Researcher: Which surface of the target, an MBL fold metallo-hydrolase from Pseudomonadota, does this 69-residue minibinder cover?

Target sequence: MLFYNTGNEGDLQHMSDHGGVAYQLLTHRDEAGPSQARIRDRFGCKLGCSAIEAPFVAKHGKPDLEFGADDDRIEDIDIVHTPGHTDGSVCFFYRSPHGQSYLFSGDTIFQWNGKWSTFVLSSFGGSKAALAESLTRLRAWSPDIVLSSGFVGEVAYREVTREDWTAALDERIARLGGSS

Starting binder sequence: MDDDIRTLGIPLGDGGRRLTVRYRPQTAAEDARLRERLRARGSDDDPLDDDDLYPIFRERVLRAWAYIS

The predicted pose of the binder on its target:
């Protein structure tokens, strides 16, 4: 399972050495790029993204799987629809049966030099109201580790407690002017 | 630079599967330039919601990826 994207041949060789890729999952259109075709050709994997993001992703290779609003799972990965950055943004959630849980947040919420940050792109169908609702929805999910695709600073991930996660979401919701 | 690349490997505890996360840290120079460009456009705003900031964000945001073997 590959989350997000990479154009680095060394990264693709690492995946080849570790059993290949069955699925590549994108959270939104800004993760799309020319390497999608190379990854598909190398591994024979299925490319999945939200149906809303699919036309933009397709510029770099047609998705095999388009998640509609009622699609909430692929294999052992939960799909959380989180519009706000774009109108089709999603997060992916993985719970290991005997380990930690992971949220792949894309650009819905990301690290900026040790702080949580957000970016609303209205030209991509995003809105503050939609993002605040999406962050409210994310309160029902208890990740141990959050891994964004975009980041600013030294670290692309953060370990969180349930209290830290809830506080981060509530702080961002308040900044967005959220109603709940 | 390749020697700046960070690799996080986490055993998942289910049949020997691992989570791999790879990314490059932002350099101090890149961080300083990003902060300067955002300030020059009045972008101490939080949250970011001005689409005119998107080119700066796209140029300067770093990207990570994750792989479950």
């Amino acid at each position: 399972m590959l989350f997000y994207n990479t154009g680095n041949e060394g990264d693709l060789q690492h995946m080849s050495d570790h059993g290949g890729v069955a699925y590549q999952l994108l959270t939104h259109r800004d993760e799309a790029g020319p390497s999608q075709a190379r990854i598909r050709d190398r591994f024979g994997c299925k490319l999945g993204c939200s149906a809303i993001e699919a036309p933009f992703v397709a510029k770099h290779g047609k998705p095999d799987l388009e998640f509609g609003a009622d699609d909430d799972r692929i294999e052992d990965i939960d799909i959380v629809h989180t519009p706000g950055h774009t109108d089709g943004s999603v997060c992916f959630f993985y719970r290991s049966p005997h380990g930690q849980s992971y949220l792949f947040s894309g650009d819905t919420i990301f690290q900026w030099n040790g702080k949580w940050s957000t970016f609303v792109l209205s030209s991509f169908g995003g809105s503050k109201a939609a993002l605040a609702e999406s962050l409210t929805r994310l309160r029902a999910w208890s990740p141990d580790i959050v891994l964004s695709s975009g980041f600013v600073g030294e670290v692309a991930y953060r370990e969180v407690t349930r209290e830290d996660w809830t506080a981060a979401l509530d702080e961002r919701i308040a900044r967005l002017g959220g109603s709940s | 630079m390749d020697d700046d690349i960070r690799t996080l490997g986490i055993p998942l505890g289910d049949g020997g599967r691992r989570l791999t996360v790879r990314y490059r840290p932002q350099t101090a120079a890149e961080d300083a330039r990003l902060r300067e460009r955002l300030r020059a456009r009045g972008s101490d705003d939080d949250p970011l919601d001005d689409d005119d900031l998107y080119p700066i964000f796209r140029e300067r945001v770093l990207r990570a990826w994750a792989y479950i073997s």

Modeller: It covers strands and loops rich in aromatic residues, including target Phe3, Tyr102, Trp112, Phe119 and Phe151, with charged side chains among them. All structures and binding effects here are computed rather than measured.

Researcher: What does Gly13Tyr+Tyr54Asn do to the binder?

Modeller: Gly13, in a loop, grazes target His98. Tyr54, in the second helix, hydrogen-bonds to target Asp30 and rests against Phe119, Leu121 and Phe124. The variant ranks about level with the start, which remains the running best. Tyr13 leans on His98, while Asn54 keeps the hydrogen bond but loses Phe124, so gain and loss may cancel.

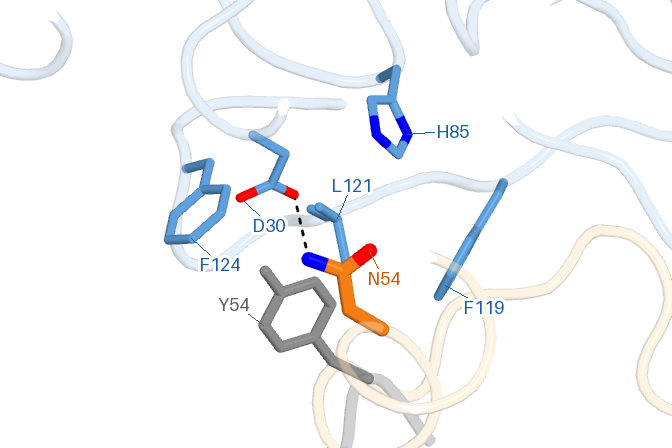
Tyr54Asn is shown with the old side chain gray, the new one orange, and target Asp30, Phe119, Leu121 and Phe124 blue. Each close-up shows one of several predicted models, with close polar atoms joined by dashes; the text goes by what most predictions agree on, which may be fewer bonds.

Researcher: What about Leu48Ala?

Modeller: This loop leucine lies against target Trp112 and Phe119, with backbone hydrogen bonds to Thr118 and Val120. Predicted binding is essentially unchanged. Alanine makes only glancing contacts, but neighbors may compensate: binder Pro47 reaches Phe119, and binder Asp49 pairs with target Arg175.

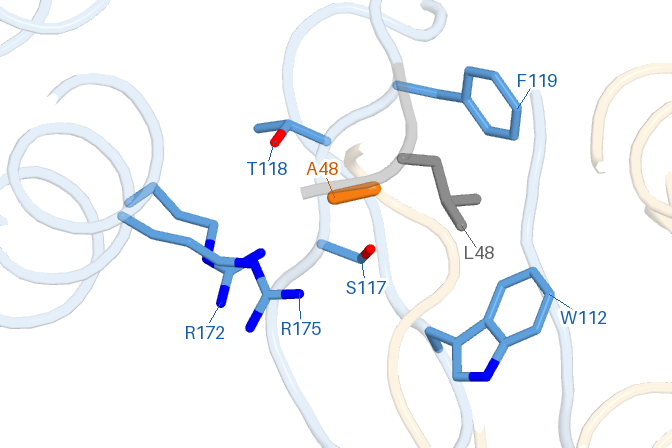
Leu48Ala appears with target Trp112, Thr118, Phe119 and Arg175.

Researcher: And Arg17Lys?

Modeller: From its loop, Arg17 forms a salt bridge with target Asp76 and a hydrogen bond with Tyr94. The substitution is expected neither to help nor to hurt. The shorter lysine keeps the charge but loses both bonds, suggesting they contribute little here.

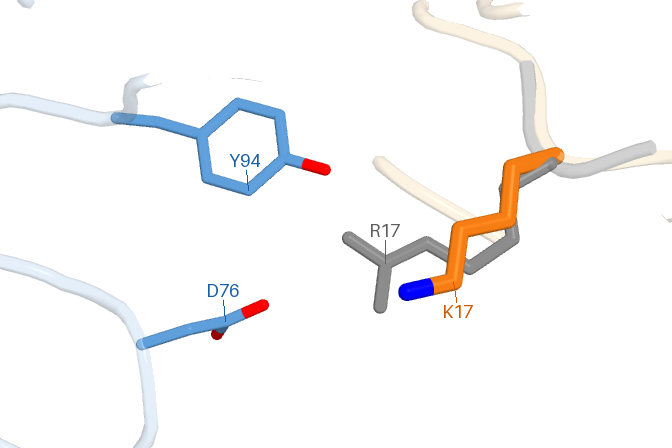
Arg17Lys is drawn beside target Asp76 and Tyr94.

Researcher: How does Val61Phe fare?

Modeller: Val61, just before the binder's third strand, touches target Gly150 and Phe151. The ranking hardly moves. The larger ring meets target Phe110, Trp112 and Val152 instead, while binder Leu48 loses contact with Trp112 and Phe119, so it probably trades one set of hydrophobic contacts for another.

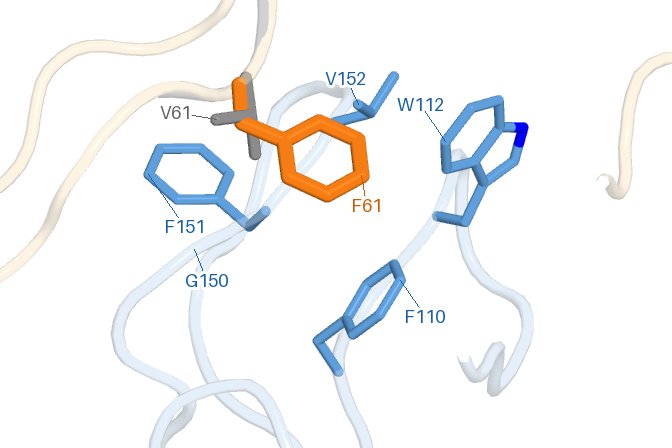
Val61Phe is shown among target Phe110, Trp112, Gly150, Phe151 and Val152.

Researcher: What happens with Asp14Gln?

Modeller: This loop aspartate hydrogen-bonds to target Tyr94 and touches Pro97. The variant is predicted to bind about as well as the start. Glutamine settles against target His98 instead, with a hydrogen bond involving the backbone, apparently an even exchange.

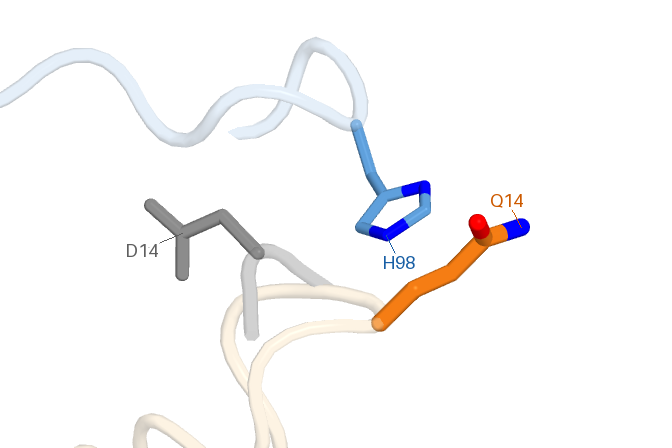
Asp14Gln appears near target His98, with the old binder superimposed on the new pose.

Researcher: And Leu19Val, in the second strand?

Modeller: Leu19 sits against target Tyr102 and Phe104. No clear change in binding is predicted. Valine reaches only Tyr102, though its branched shape suits a strand and may offset the lost contact.

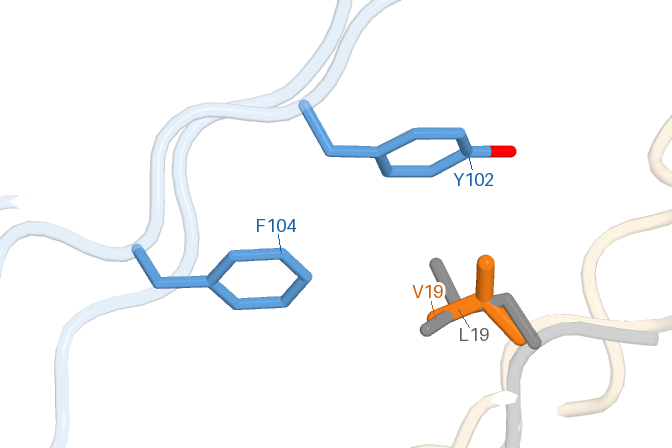
Leu19Val is drawn with target Tyr102 and Phe104.

Researcher: What does Asp14Ile+Asp51Ile do?

Modeller: Asp14 contacts target Tyr94 and Pro97, while Asp51, in the second helix, touches target Leu121 and hydrogen-bonds to Ser122 and Ser123. The pair ranks alongside the start. Ile14 rests on target His98, and Ile51 loses the serine bonds. Water may compete for such polar groups, making their bonds worth little.

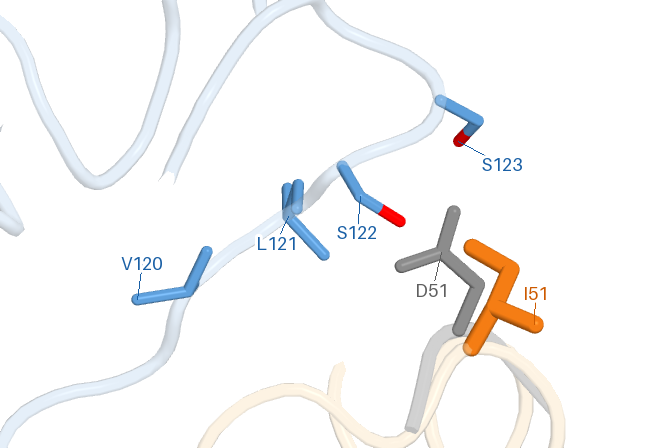
Asp51Ile is shown beside target Val120, Leu121, Ser122 and Ser123.

Researcher: How about Leu38Phe?

Modeller: Leu38, in the first helix, contacts target Trp112. Predicted binding holds steady. Phenylalanine meets the same tryptophan, so its extra bulk seems to add nothing.

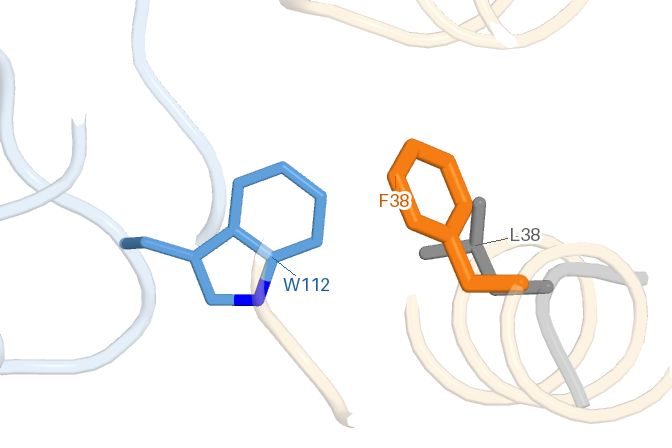
Leu38Phe appears next to target Trp112.

Researcher: And Leu48Asp+Tyr54Ala?

Modeller: Leu48 covers target Trp112 and Phe119, and Tyr54 spans target Asp30, Phe119, Leu121 and Phe124. Together the substitutions leave the ranking about the same. Ala54 gives up nearly all those contacts, while Asp48 forms salt bridges with target Arg172 and Arg175. The new charge pairs could be masking a cost, but this variant cannot separate the effects.

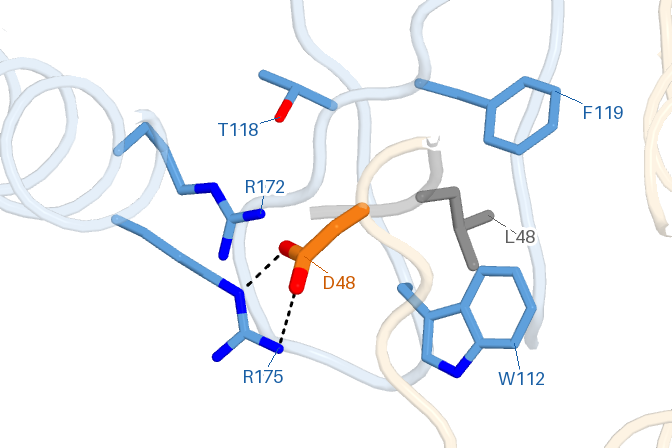
Leu48Asp is drawn with target Trp112, Phe119, Arg172 and Arg175.

Researcher: What about Trp65Ser?

Modeller: Trp65, in the third strand, presses against target Leu2, Thr6, Asp11 and Met15, and hydrogen-bonds to Asp11. The variant is predicted to bind far better and becomes the running best. Serine retains only Thr6, while binder Arg22 gains contact with target His14, and binder Phe57 with target His85. The contacts alone do not explain so large a gain. Possibly the bulky indole crowds a strand that pairs closely with the target's backbone.

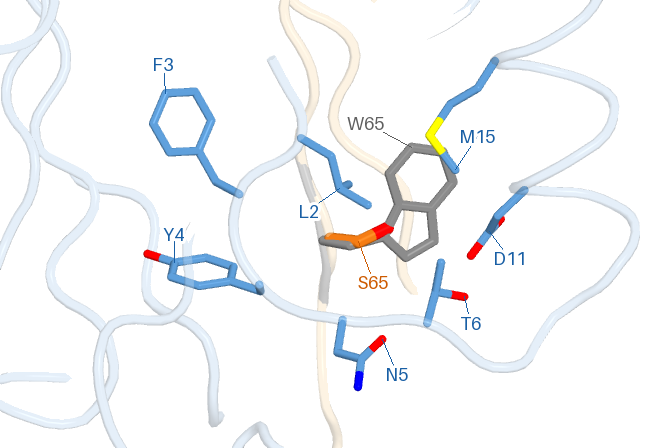
Trp65Ser is shown among target Leu2, Thr6, Asp11 and Met15.

Researcher: With Ser65 carried forward, what does Arg22Lys do?

Modeller: Arg22, in the second strand, touches target His14 and forms a salt bridge with Asp11. This variant ranks level with the running best and is not kept. Lysine preserves both interactions, so either positive side chain seems adequate.

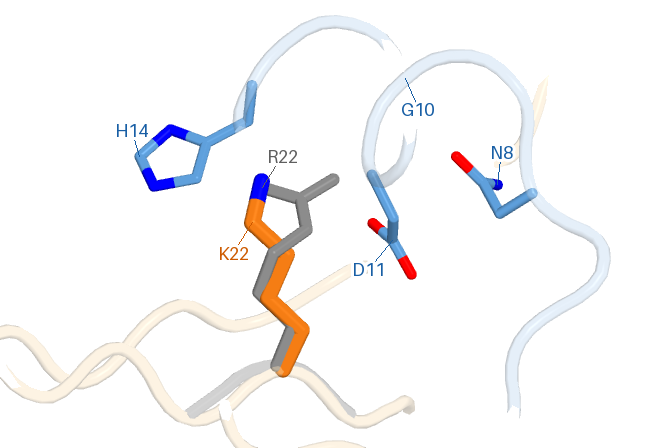
Arg22Lys appears with target Asp11 and His14.

Researcher: And Leu38Gln+Leu62Gln?

Modeller: Leu38 now only brushes target Trp112. Leu62, in the third strand, lies against target Phe151 and pairs with its backbone. Binding is expected to stay much the same. Each glutamine reproduces its leucine's contacts, which fits a marginal role for position 38 and a largely backbone role for 62.

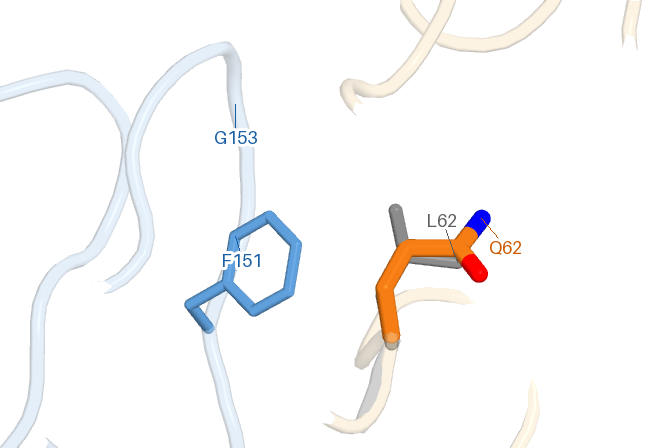
Leu62Gln is drawn near target Phe151 and Gly153.

Researcher: What comes of Gly9Ile+Arg60Phe?

Modeller: Gly9, in the first strand, has no consistent target contact, and Arg60, in the second helix, skims target Val152. The pair is predicted to improve binding and joins Ser65 in the running best. Ile9 merely grazes target His14, and Phe60 target Phe151 and Val152, so direct contacts explain little. Isoleucine favors strands more than glycine does and may steady the binder, but neither substitution can be credited alone.

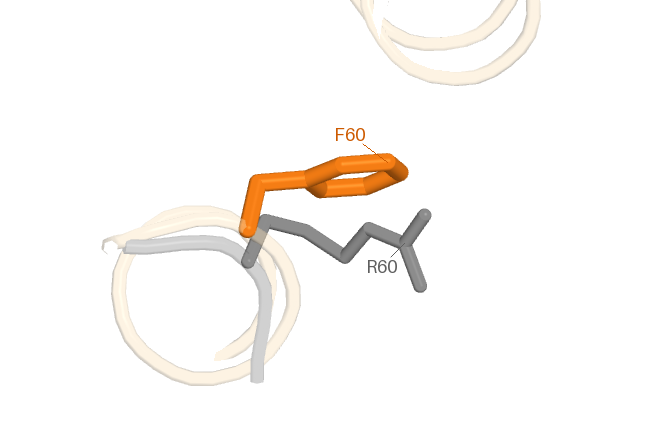
Arg60Phe is shown with no target residue near enough to draw.

Researcher: On that background, how does Gln26Phe+Phe57Tyr fare?

Modeller: Gln26, in a loop, pairs with the backbone of target Gly153. Phe57, in the second helix, nestles among target His85, Phe110, Trp112 and Phe119. The variant ranks lower and is set aside. Phe26 keeps the backbone bond and adds target Val152. Tyr57 hydrogen-bonds to target Asp107 but loses His85 and Trp112, and binder Tyr54 loses its bond to target Asp30. A hydroxyl may unsettle this aromatic cluster, though either substitution could be responsible.

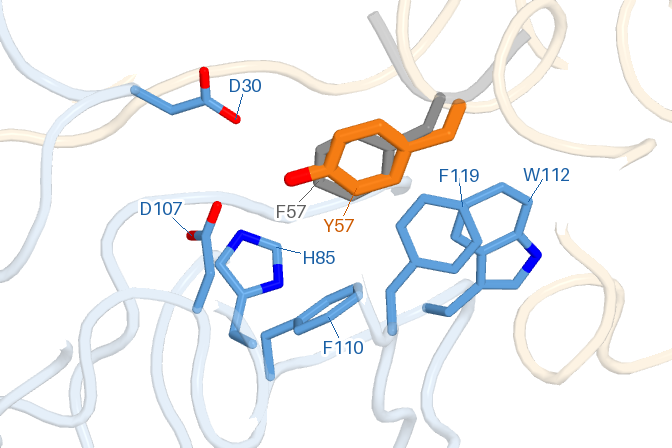
Phe57Tyr appears among target His85, Asp107, Phe110, Trp112 and Phe119.

Researcher: What about Tyr54Ala by itself?

Modeller: Tyr54 still bonds to target Asp30 and covers Phe119, Leu121 and Phe124. Replacing it is predicted to weaken binding, so tyrosine stays. Alanine has only a faint contact with Phe119, probably leaving this patch uncovered. The earlier, neutral replacements had a different background and possible compensation: Asn54 retained the Asp30 bond, and Ala54 came with the salt bridges of binder Asp48.

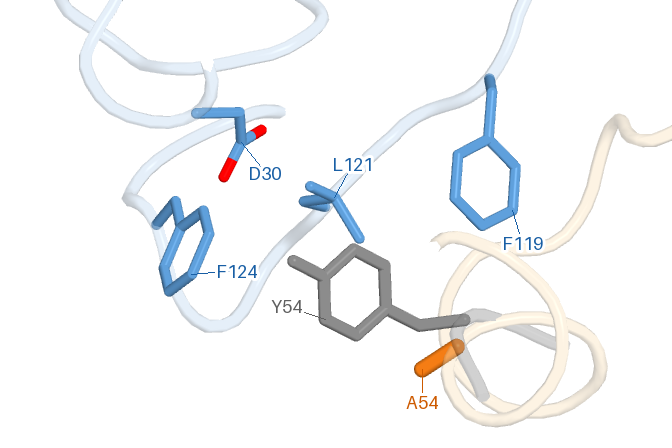
Tyr54Ala is drawn with target Asp30, Phe119, Leu121 and Phe124.

Researcher: And Pro25Ala?

Modeller: This loop proline rests against target Glu154. The ranking is practically unchanged, and the running best stands. Alanine makes the same contact, suggesting that proline's rigidity is dispensable.

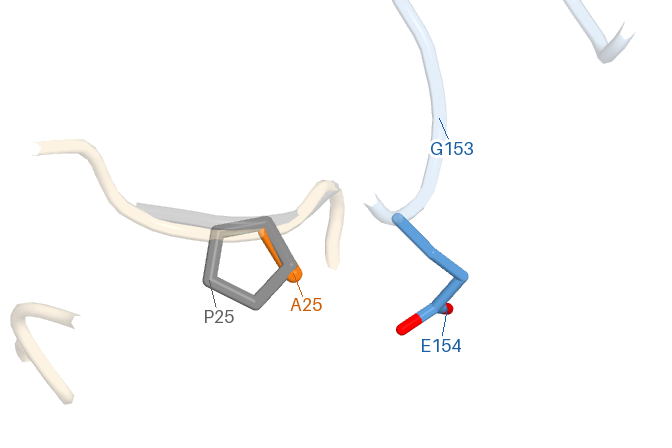
Pro25Ala is shown beside target Gly153 and Glu154.

Researcher: What does Arg63Leu+Ala64Tyr do?

Modeller: Both sit in the third strand. Arg63 forms a salt bridge with target Asp107, hydrogen-bonds to Ser149 and touches Gly150, while binder Ala64 pairs with the backbone of Ser149. The variant is predicted to bind far worse. Leu63 makes no lasting contact. Tyr64 reaches target Tyr4, Phe151 and Ala156 and bonds to the backbone of Ser148, but the Ser149 pairing disappears. Losing the charge pair and wedging a large ring into the strand may both contribute.

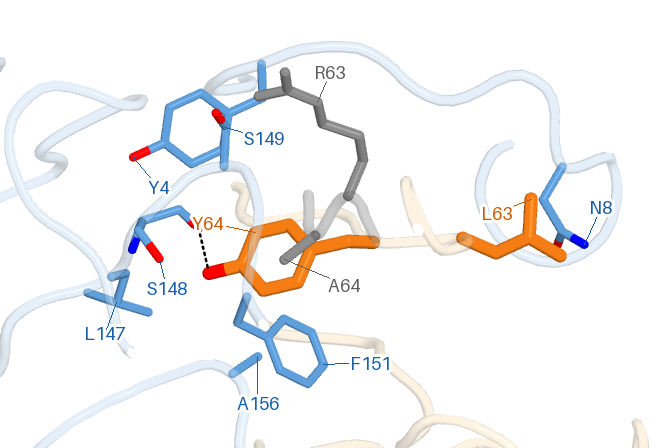
Arg63Leu+Ala64Tyr appears with target Tyr4, Ser148, Ser149, Phe151 and Ala156.

Researcher: Which design is best overall?

Modeller: The one carrying Gly9Ile+Arg60Phe+Trp65Ser. It ranks far higher than the start, and its interface is predicted with confidence.

Final sequence: MDDDIRTLIIPLGDGGRRLTVRYRPQTAAEDARLRERLRARGSDDDPLDDDDLYPIFREFVLRASAYIS

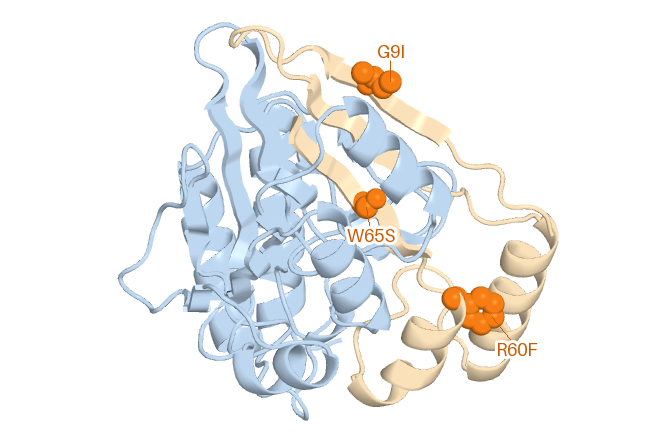
The whole final complex shows the target in pale blue and the binder in pale orange, with the side chains from Gly9Ile+Arg60Phe+Trp65Ser as orange spheres.

Researcher: What does this target want from a binder?

Modeller: The predictions favor a third strand whose positions 62, 64, 66 and 68 pair with the backbone of target Phe151, Ser149, Phe3 and Met1. Along it, they prefer a small serine to tryptophan at 65, and favor keeping Arg63, opposite target Asp107, together with a small Ala64.

In the second helix, they favor Tyr54, whose ring and hydroxyl suit target Phe119 and Asp30, and probably a plain phenyl ring at 57. Ile9 and Phe60 are favored as a pair, despite scant contact. Binder Leu8, Ile10, Leu12, Leu19 and Tyr23 cover further target aromatics, though only Leu19 is varied here.

Binder positions 14, 17, 22, 25, 38, 48 and 61 appear tolerant of the substitutions tried. The changes to avoid are bulk at 65, alanine alone at 54, and the pairs Gln26Phe+Phe57Tyr and, above all, Arg63Leu+Ala64Tyr.